# Changing a nanobody's interface with RsfS

The target was ribosomal silencing factor RsfS from Clostridiaceae, a member of a family that keeps ribosomal subunits apart.

Target sequence: MINNTMETVKIIIKAIDEKKGLDIRILDINNVSNIADFFIIAHGKSTRQVKAIADEIEKSLKEKAVLLGHKEGYRDGKWILLDYIDVVVHVFTEDERAFYGVERVWKDAKDICLDNF

The site combined a helical stretch bearing Phe99, Tyr100, Arg104, Val105 and Trp106 with strands presenting Phe39, Glu72, Trp79 and Leu81, and a neighbouring loop carrying Ser33 and Ile35. The binder was a 125-residue nanobody.

Starting sequence: QVQLVETGGGLVQAGGSLRLSCAASGRGPGNYIMAWFRQAPGTEREFVALIPANGNARYADSVKGRFVISRDNDKNMAYLQMNSLKSEDTAIYYCGAIIRPGPGSIGSPSGVDYWGQGTQVTVSS

Modelled complex:
Amino acid sequence: MINNTMETVKIIIKAIDEKKGLDIRILDINNVSNIADFFIIAHGKSTRQVKAIADEIEKSLKEKAVLLGHKEGYRDGKWILLDYIDVVVHVFTEDERAFYGVERVWKDAKDICLDNF
Amino acid sequence: QVQLVETGGGLVQAGGSLRLSCAASGRGPGNYIMAWFRQAPGTEREFVALIPANGNARYADSVKGRFVISRDNDKNMAYLQMNSLKSEDTAIYYCGAIIRPGPGSIGSPSGVDYWGQGTQVTVSS
């Protein structure tokens, strides 16, 4: 099932790109925690775009029978969390991303290069 | 596996000032989002302030303009400077570390991953 986790990440990255999501970061947290395998962080320019990115991720993973564990923040659209258990996705507006700087919480994680996708 | 220790609580007269410190230690992610909560008798823990590692601060409305949260990332310390203290600020103050931030839980007790033991602040008239 390790291969299924990386396939999930690839599908998420493609979905973010399809909706013009910005500054995609992929953090491999396996060496620092067993909470999840990967965190994925991106932003959109508006709450509407953030919602559209989240919707595309859900649609793409549902087509592959990958079930969402839970979702937070969709109504406001400033920060949406999608929990796929082994992969946790954060989609922000640019301002909300800058405020929290959540990728610094996991500074010791391996930053995965997008070029490998 | 993160340990948090608060210091600096005590008795202070209304209008006075107090500075709380929170030391974080143990294994875990670096630059936590650090937070202060408080609990008066007979109430639930309530949010006071938070500060991500980049230094941006957010406050509860009841303390804006009077309290200042800060942090020292090299020392894994967070501080709460409390000025113009009022009797309603009397509470046990808890330091919290957030390593799994989420929009539905940020600013609530359920969003805190590690708690300190708390320090008492008592404001007398």

Numbering runs sequentially along each chain, without an antibody scheme. All structures and binding outcomes here were computed, with no experiment behind them. Each step changed the baseline, the best design up to that point.

## N56Q and I106T

The binder's Asn56, in CDR2, hydrogen-bonded to the target backbone at Ala98 and Phe99, while Ile106, in CDR3, lay against the target's Trp79 and Tyr100. Given N56Q and I106T, predicted binding dropped, and neither was kept. Gln56 still met Phe99 but lost the hydrogen bonds, and Thr106 reached only Tyr100. Either change could have been responsible.

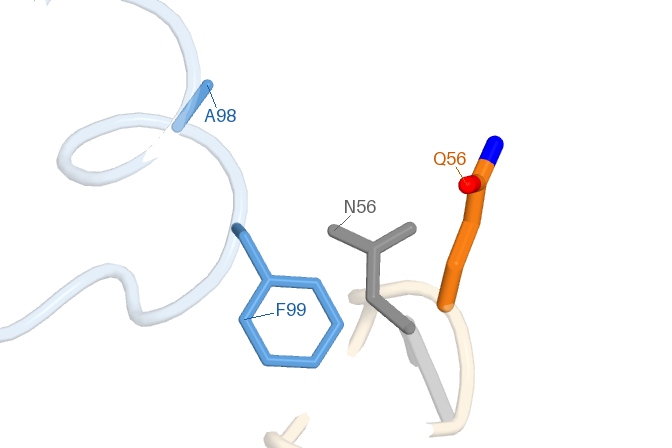
N56Q beside the target's Ala98 and Phe99, with the old side chain gray, the new one orange and target residues blue. Throughout, dashed lines are the polar contacts of just the one model drawn; only those that persist from model to model count as bonds in the text.

## N56S

N56S shortened that same hydrogen-bonding asparagine. The binder appeared in the model to bind just as tightly, so the baseline stood. Ser56 kept the Phe99 contact without the hydrogen bonds, and the binder's Arg58 gained a salt bridge to the target's Glu96. Those hydrogen bonds seemed dispensable, or at least replaceable.

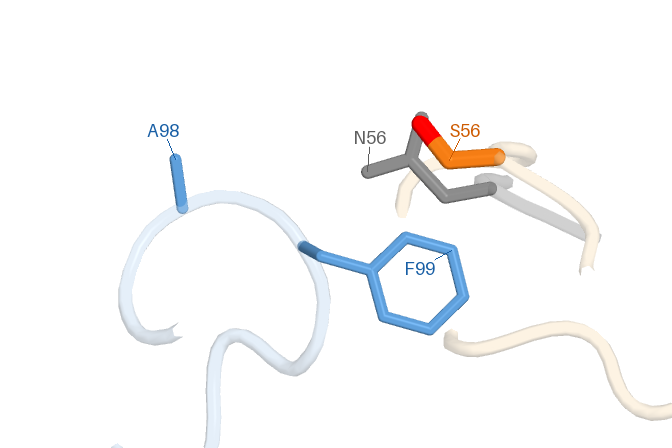
N56S with the target's Ala98 and Phe99.

## N54D

Asn54, in CDR2, also hydrogen-bonded to the target backbone at Ala98 and Phe99. The predicted interaction suffered with N54D, which was set aside. Asp54 formed a salt bridge with the target's Arg104, but both it and the binder's Asn56 lost their backbone bonds. Aspartate cannot donate a hydrogen bond as an amide does, and the new charge pair apparently did not compensate.

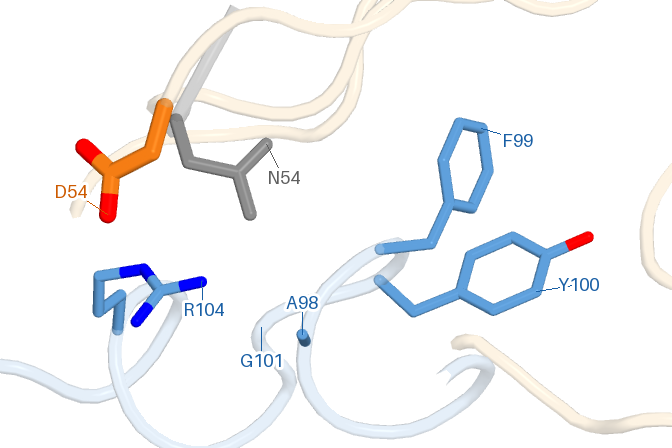
N54D near the target's Ala98, Phe99 and Arg104.

## G107F

G107F put an aromatic ring on a CDR3 glycine that had no lasting target contact. Predicted binding stayed level, and the baseline was unchanged. Phe107 only grazed the target's Tyr100, probably burying too little surface to matter.

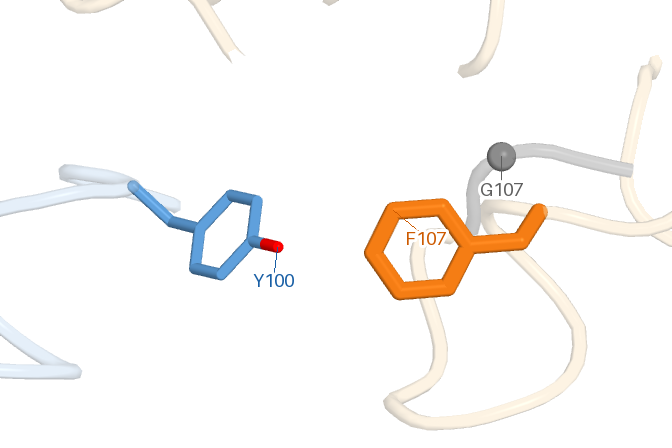
G107F beside the target's Tyr100.

## P29V and G104Y

Pro29, in CDR1, rested on the target's Val105 and Trp106, and Gly104, in CDR3, made a backbone hydrogen bond to the target's Glu72. With P29V and G104Y, the binder was predicted to bind about as tightly, and the pair was not adopted. Val29 made no stable contact, whereas Tyr104 kept the hydrogen bond and leaned on Glu72 and Gly73. Loss and gain may have cancelled.

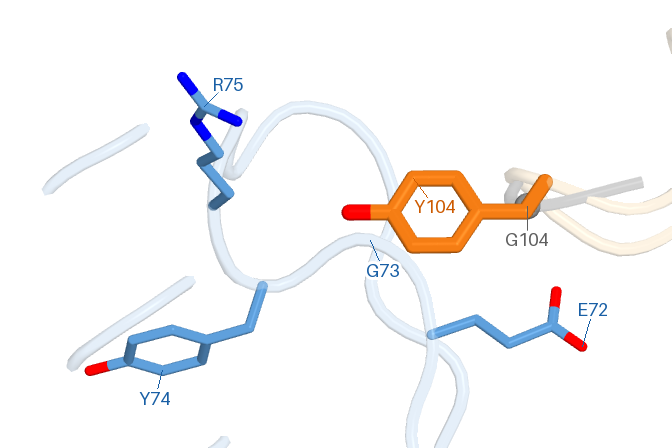
G104Y with the target's Glu72, Gly73, Tyr74 and Arg75.

## P103L

Pro103, in CDR3, nestled among the target's Glu72, Gly73, Trp79 and Leu81. The modelled interaction suffered badly with P103L, which was discarded. The variant could not be placed reliably, leaving no new contacts to read. Proline's compact ring may both fit this surface and hold the loop in shape.

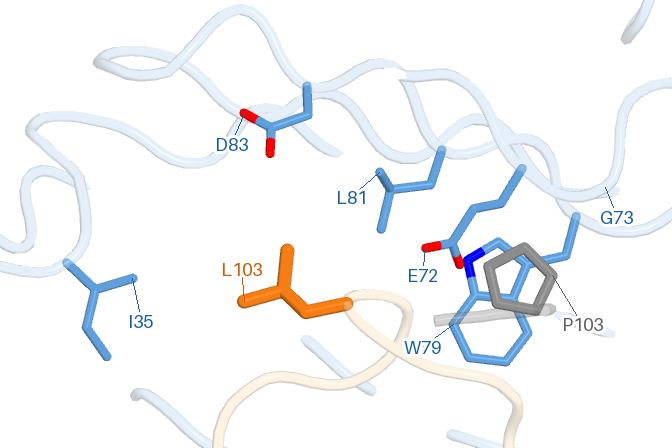
P103L laid onto the earlier design's pose, near the target's Glu72, Gly73, Trp79 and Leu81.

## N54M

N54M replaced the CDR2 amide that bonded to the target's Ala98 and Phe99 backbone. Predicted binding fell sharply, and Asn54 stayed. Met54 lay against the target's Arg104, and the backbone bonds from binder positions 54 and 56 both vanished. As with aspartate, losing a donor seemed to unsettle this part of the loop, this time without an offsetting salt bridge.

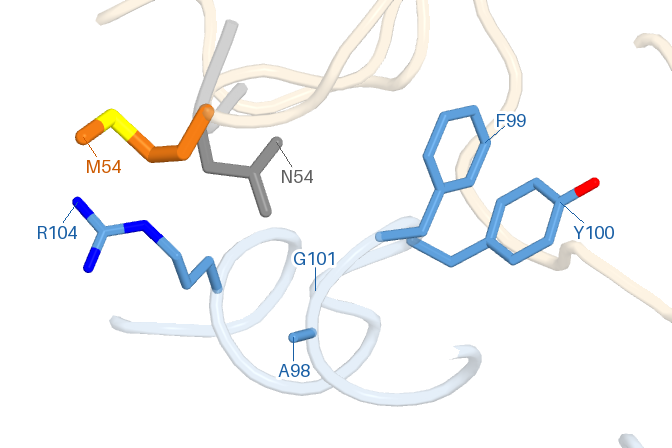
N54M near the target's Ala98, Phe99 and Arg104.

## R58W, I99M and P103Y

Arg58, in CDR2, lay along the target's Phe99 and hydrogen-bonded to Tyr100. In CDR3, Ile99 brushed the target's Ile35, Val105 and Trp106, and Pro103 sat by Trp79 and Leu81. With R58W, I99M and P103Y, the binder was predicted to bind far less tightly, and none was retained. Again no trustworthy pose emerged. Losing Pro103 was a plausible cause, given P103L, but the other changes could have contributed.

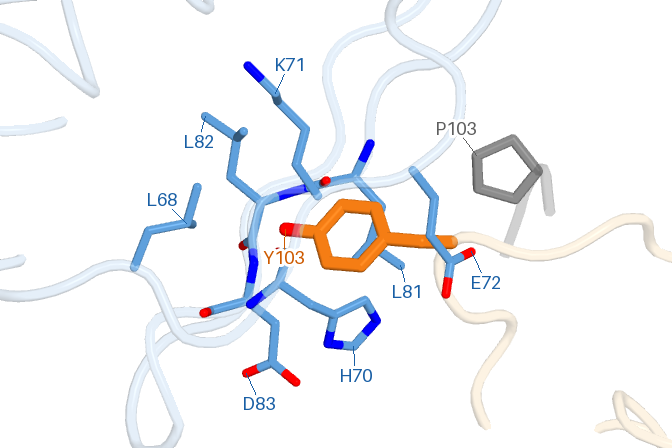
P103Y laid onto the earlier design's pose, near the target's Lys71, Glu72, Leu81 and Asp83.

## N56G, G104E and G107F

The binder's Asn56 bonded to the target's Ala98 and Phe99 backbone, Gly104 bonded to the target's Glu72, and Gly107 had no steady partner. The predicted interaction benefited from N56G, G104E and G107F, and this variant became the baseline.

Glu104 kept the backbone bond, settled against Glu72 and Gly73, and added a hydrogen bond to the Gly73 backbone. The binder's Ser105 gained bonds to Glu72, and Arg58 bridged to the target's Glu96. Gly56 and Phe107 made only glancing contacts. The richer network around Glu72 may have helped, although no single change could be credited.

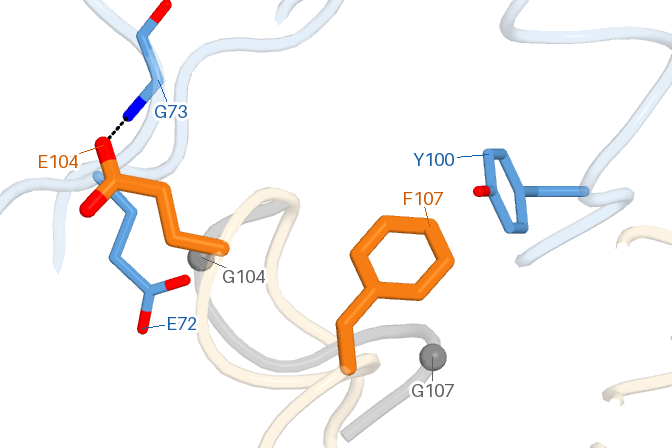
G104E and G107F with the target's Glu72, Gly73 and Tyr100.

## G102L and I106F

In CDR3, Gly102 skimmed the target's Glu72, Trp79 and Leu81, and Ile106 contacted Trp79 and Tyr100. Given G102L and I106F, predicted binding dropped steeply, and both were rejected. The larger residues kept the same partners, but the binder's Ser105 lost its bonds to Glu72, and Glu104 sat close to that like charge. Added bulk from either change may have displaced the loop.

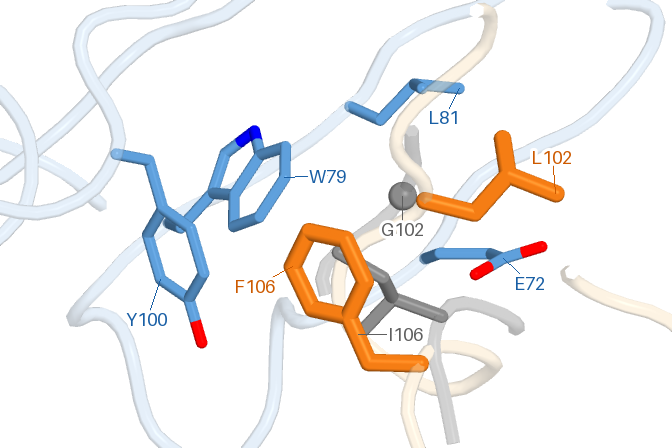
G102L and I106F among the target's Glu72, Trp79, Leu81 and Tyr100.

## R100F and S105T

Arg100, in CDR3, touched the target's Ile35, and Ser105 hydrogen-bonded to the target's Glu72. With R100F and S105T, the binder appeared in the model to bind more tightly, and both were carried forward. Phe100 spread across the target's Ser33, Ile35 and Phe39, while Thr105 lost the bonds and scarcely met Glu72. A ring probably suited that largely nonpolar patch better than a charge, though neither change was tested alone.

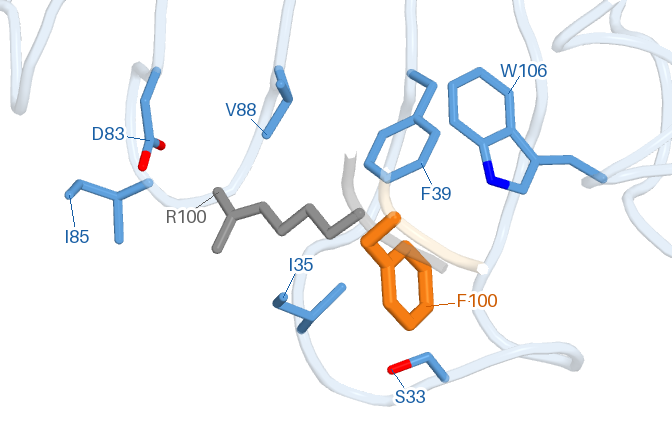
R100F near the target's Ser33, Ile35, Phe39 and Trp106.

## P29V

By now the binder's Pro29 had no persistent target contact. The predicted interaction benefited from P29V alone, and it joined the baseline. Val29 made no persistent contact either, so the contacts did not explain the gain.

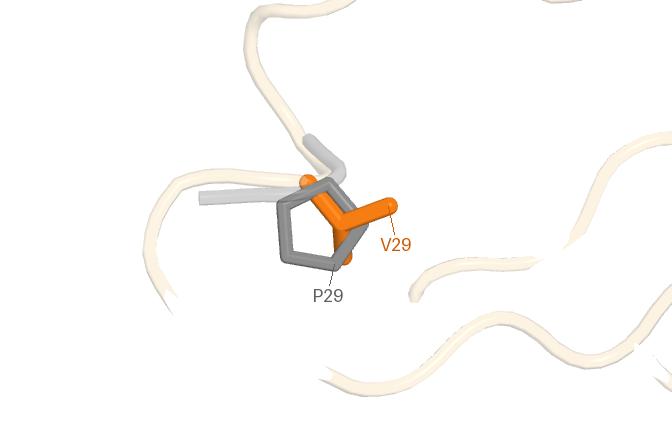
P29V, with no target residue close enough to be drawn.

## I106V

I106V trimmed a methyl group from the CDR3 residue spanning the target's Trp79 and Tyr100. Predicted binding stayed level, and isoleucine remained. Val106 touched only Tyr100, suggesting that this position did not have to reach Trp79.

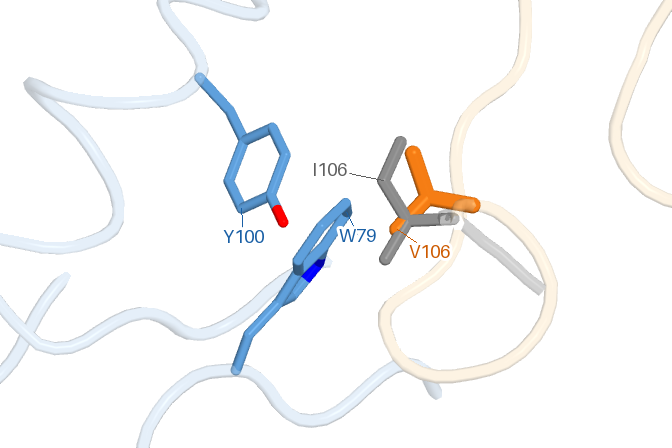
I106V with the target's Trp79 and Tyr100.

## F100L, G102D and T105H

The binder's Phe100 covered the target's Ser33, Ile35 and Phe39, while Gly102 and Thr105 both brushed Glu72. With F100L, G102D and T105H, the binder was predicted to bind about as tightly, and the baseline held. Leu100 covered the same patch, hinting that nonpolar character mattered more than aromaticity. Asp102 lay against Glu72 despite their like charges, and His105 remained peripheral.

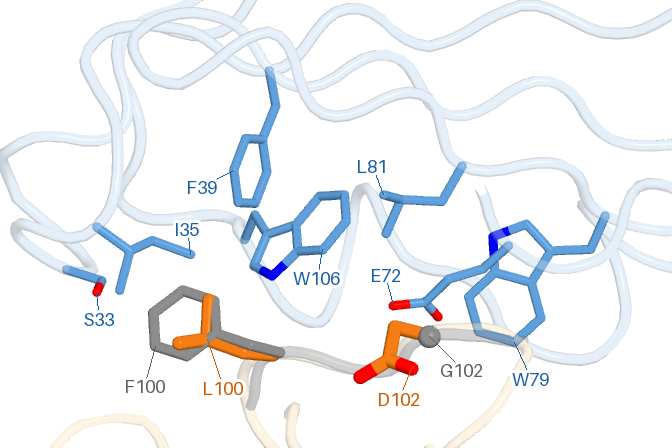
F100L and G102D with the target's Ser33, Ile35, Phe39, Glu72 and Trp79.

## R58H and P101L

The binder's Arg58 engaged the target's Glu96, Phe99 and Tyr100, and Pro101, in CDR3, rested against the target's Trp79 and Trp106. The predicted interaction suffered with R58H and P101L, and neither was kept. His58 only grazed Phe99, losing the salt bridge and hydrogen bond, while Leu101 added contacts with the target's Tyr100 and Val105. Lost polar bonds or a looser CDR3 may have outweighed that extra surface.

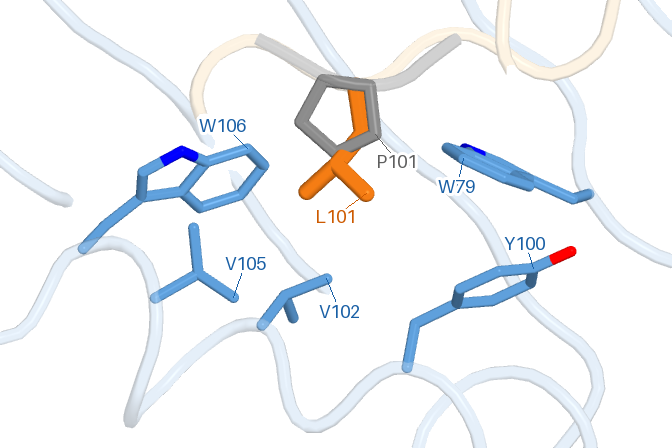
P101L among the target's Trp79, Tyr100, Val102, Val105 and Trp106.

## The final design

The best design carried P29V, N56G, R100F, G104E, S105T and G107F. Its interface was modelled with confidence, and its predicted binding was far better than the start's.

Final sequence: QVQLVETGGGLVQAGGSLRLSCAASGRGVGNYIMAWFRQAPGTEREFVALIPANGGARYADSVKGRFVISRDNDKNMAYLQMNSLKSEDTAIYYCGAIIFPGPETIFSPSGVDYWGQGTQVTVSS

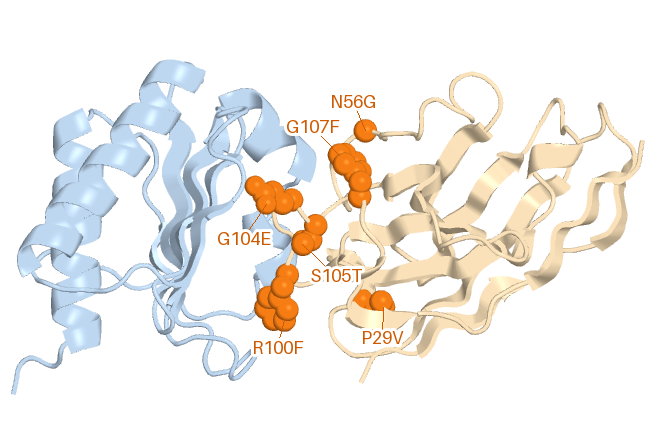
The final complex, with the target pale blue, the binder pale orange and side chains that differ from the start as orange spheres.

## What RsfS wants from a binder

The predictions favored nonpolar CDR3 side chains on the target's hydrophobic surfaces: Pro103 against Trp79 and Leu81, Pro101 against Trp79 and Trp106, phenylalanine or perhaps leucine at 100 over Ile35 and Phe39, and isoleucine or valine at 106 against Tyr100. The binder's Glu104 added hydrogen bonds to the target's Glu72 and Gly73, despite the nearby like charge.

Along the helical stretch, the favored design set Leu50 and Pro52 against the target's Phe99 and Tyr100, used Arg58's long, charged side chain to reach Glu96 and Tyr100, and bonded Asn31 to the target's Arg104. Binder position 56 tolerated small residues, and valine was preferred at 29 in the later background.

The predictions argued most clearly against replacing the binder's Pro103 or Asn54, although Asn54 was not among the final model's steady contacts. More tentatively, since the changes came in groups, they disfavored losing Arg58 or Pro101, or enlarging positions 102 and 106 together.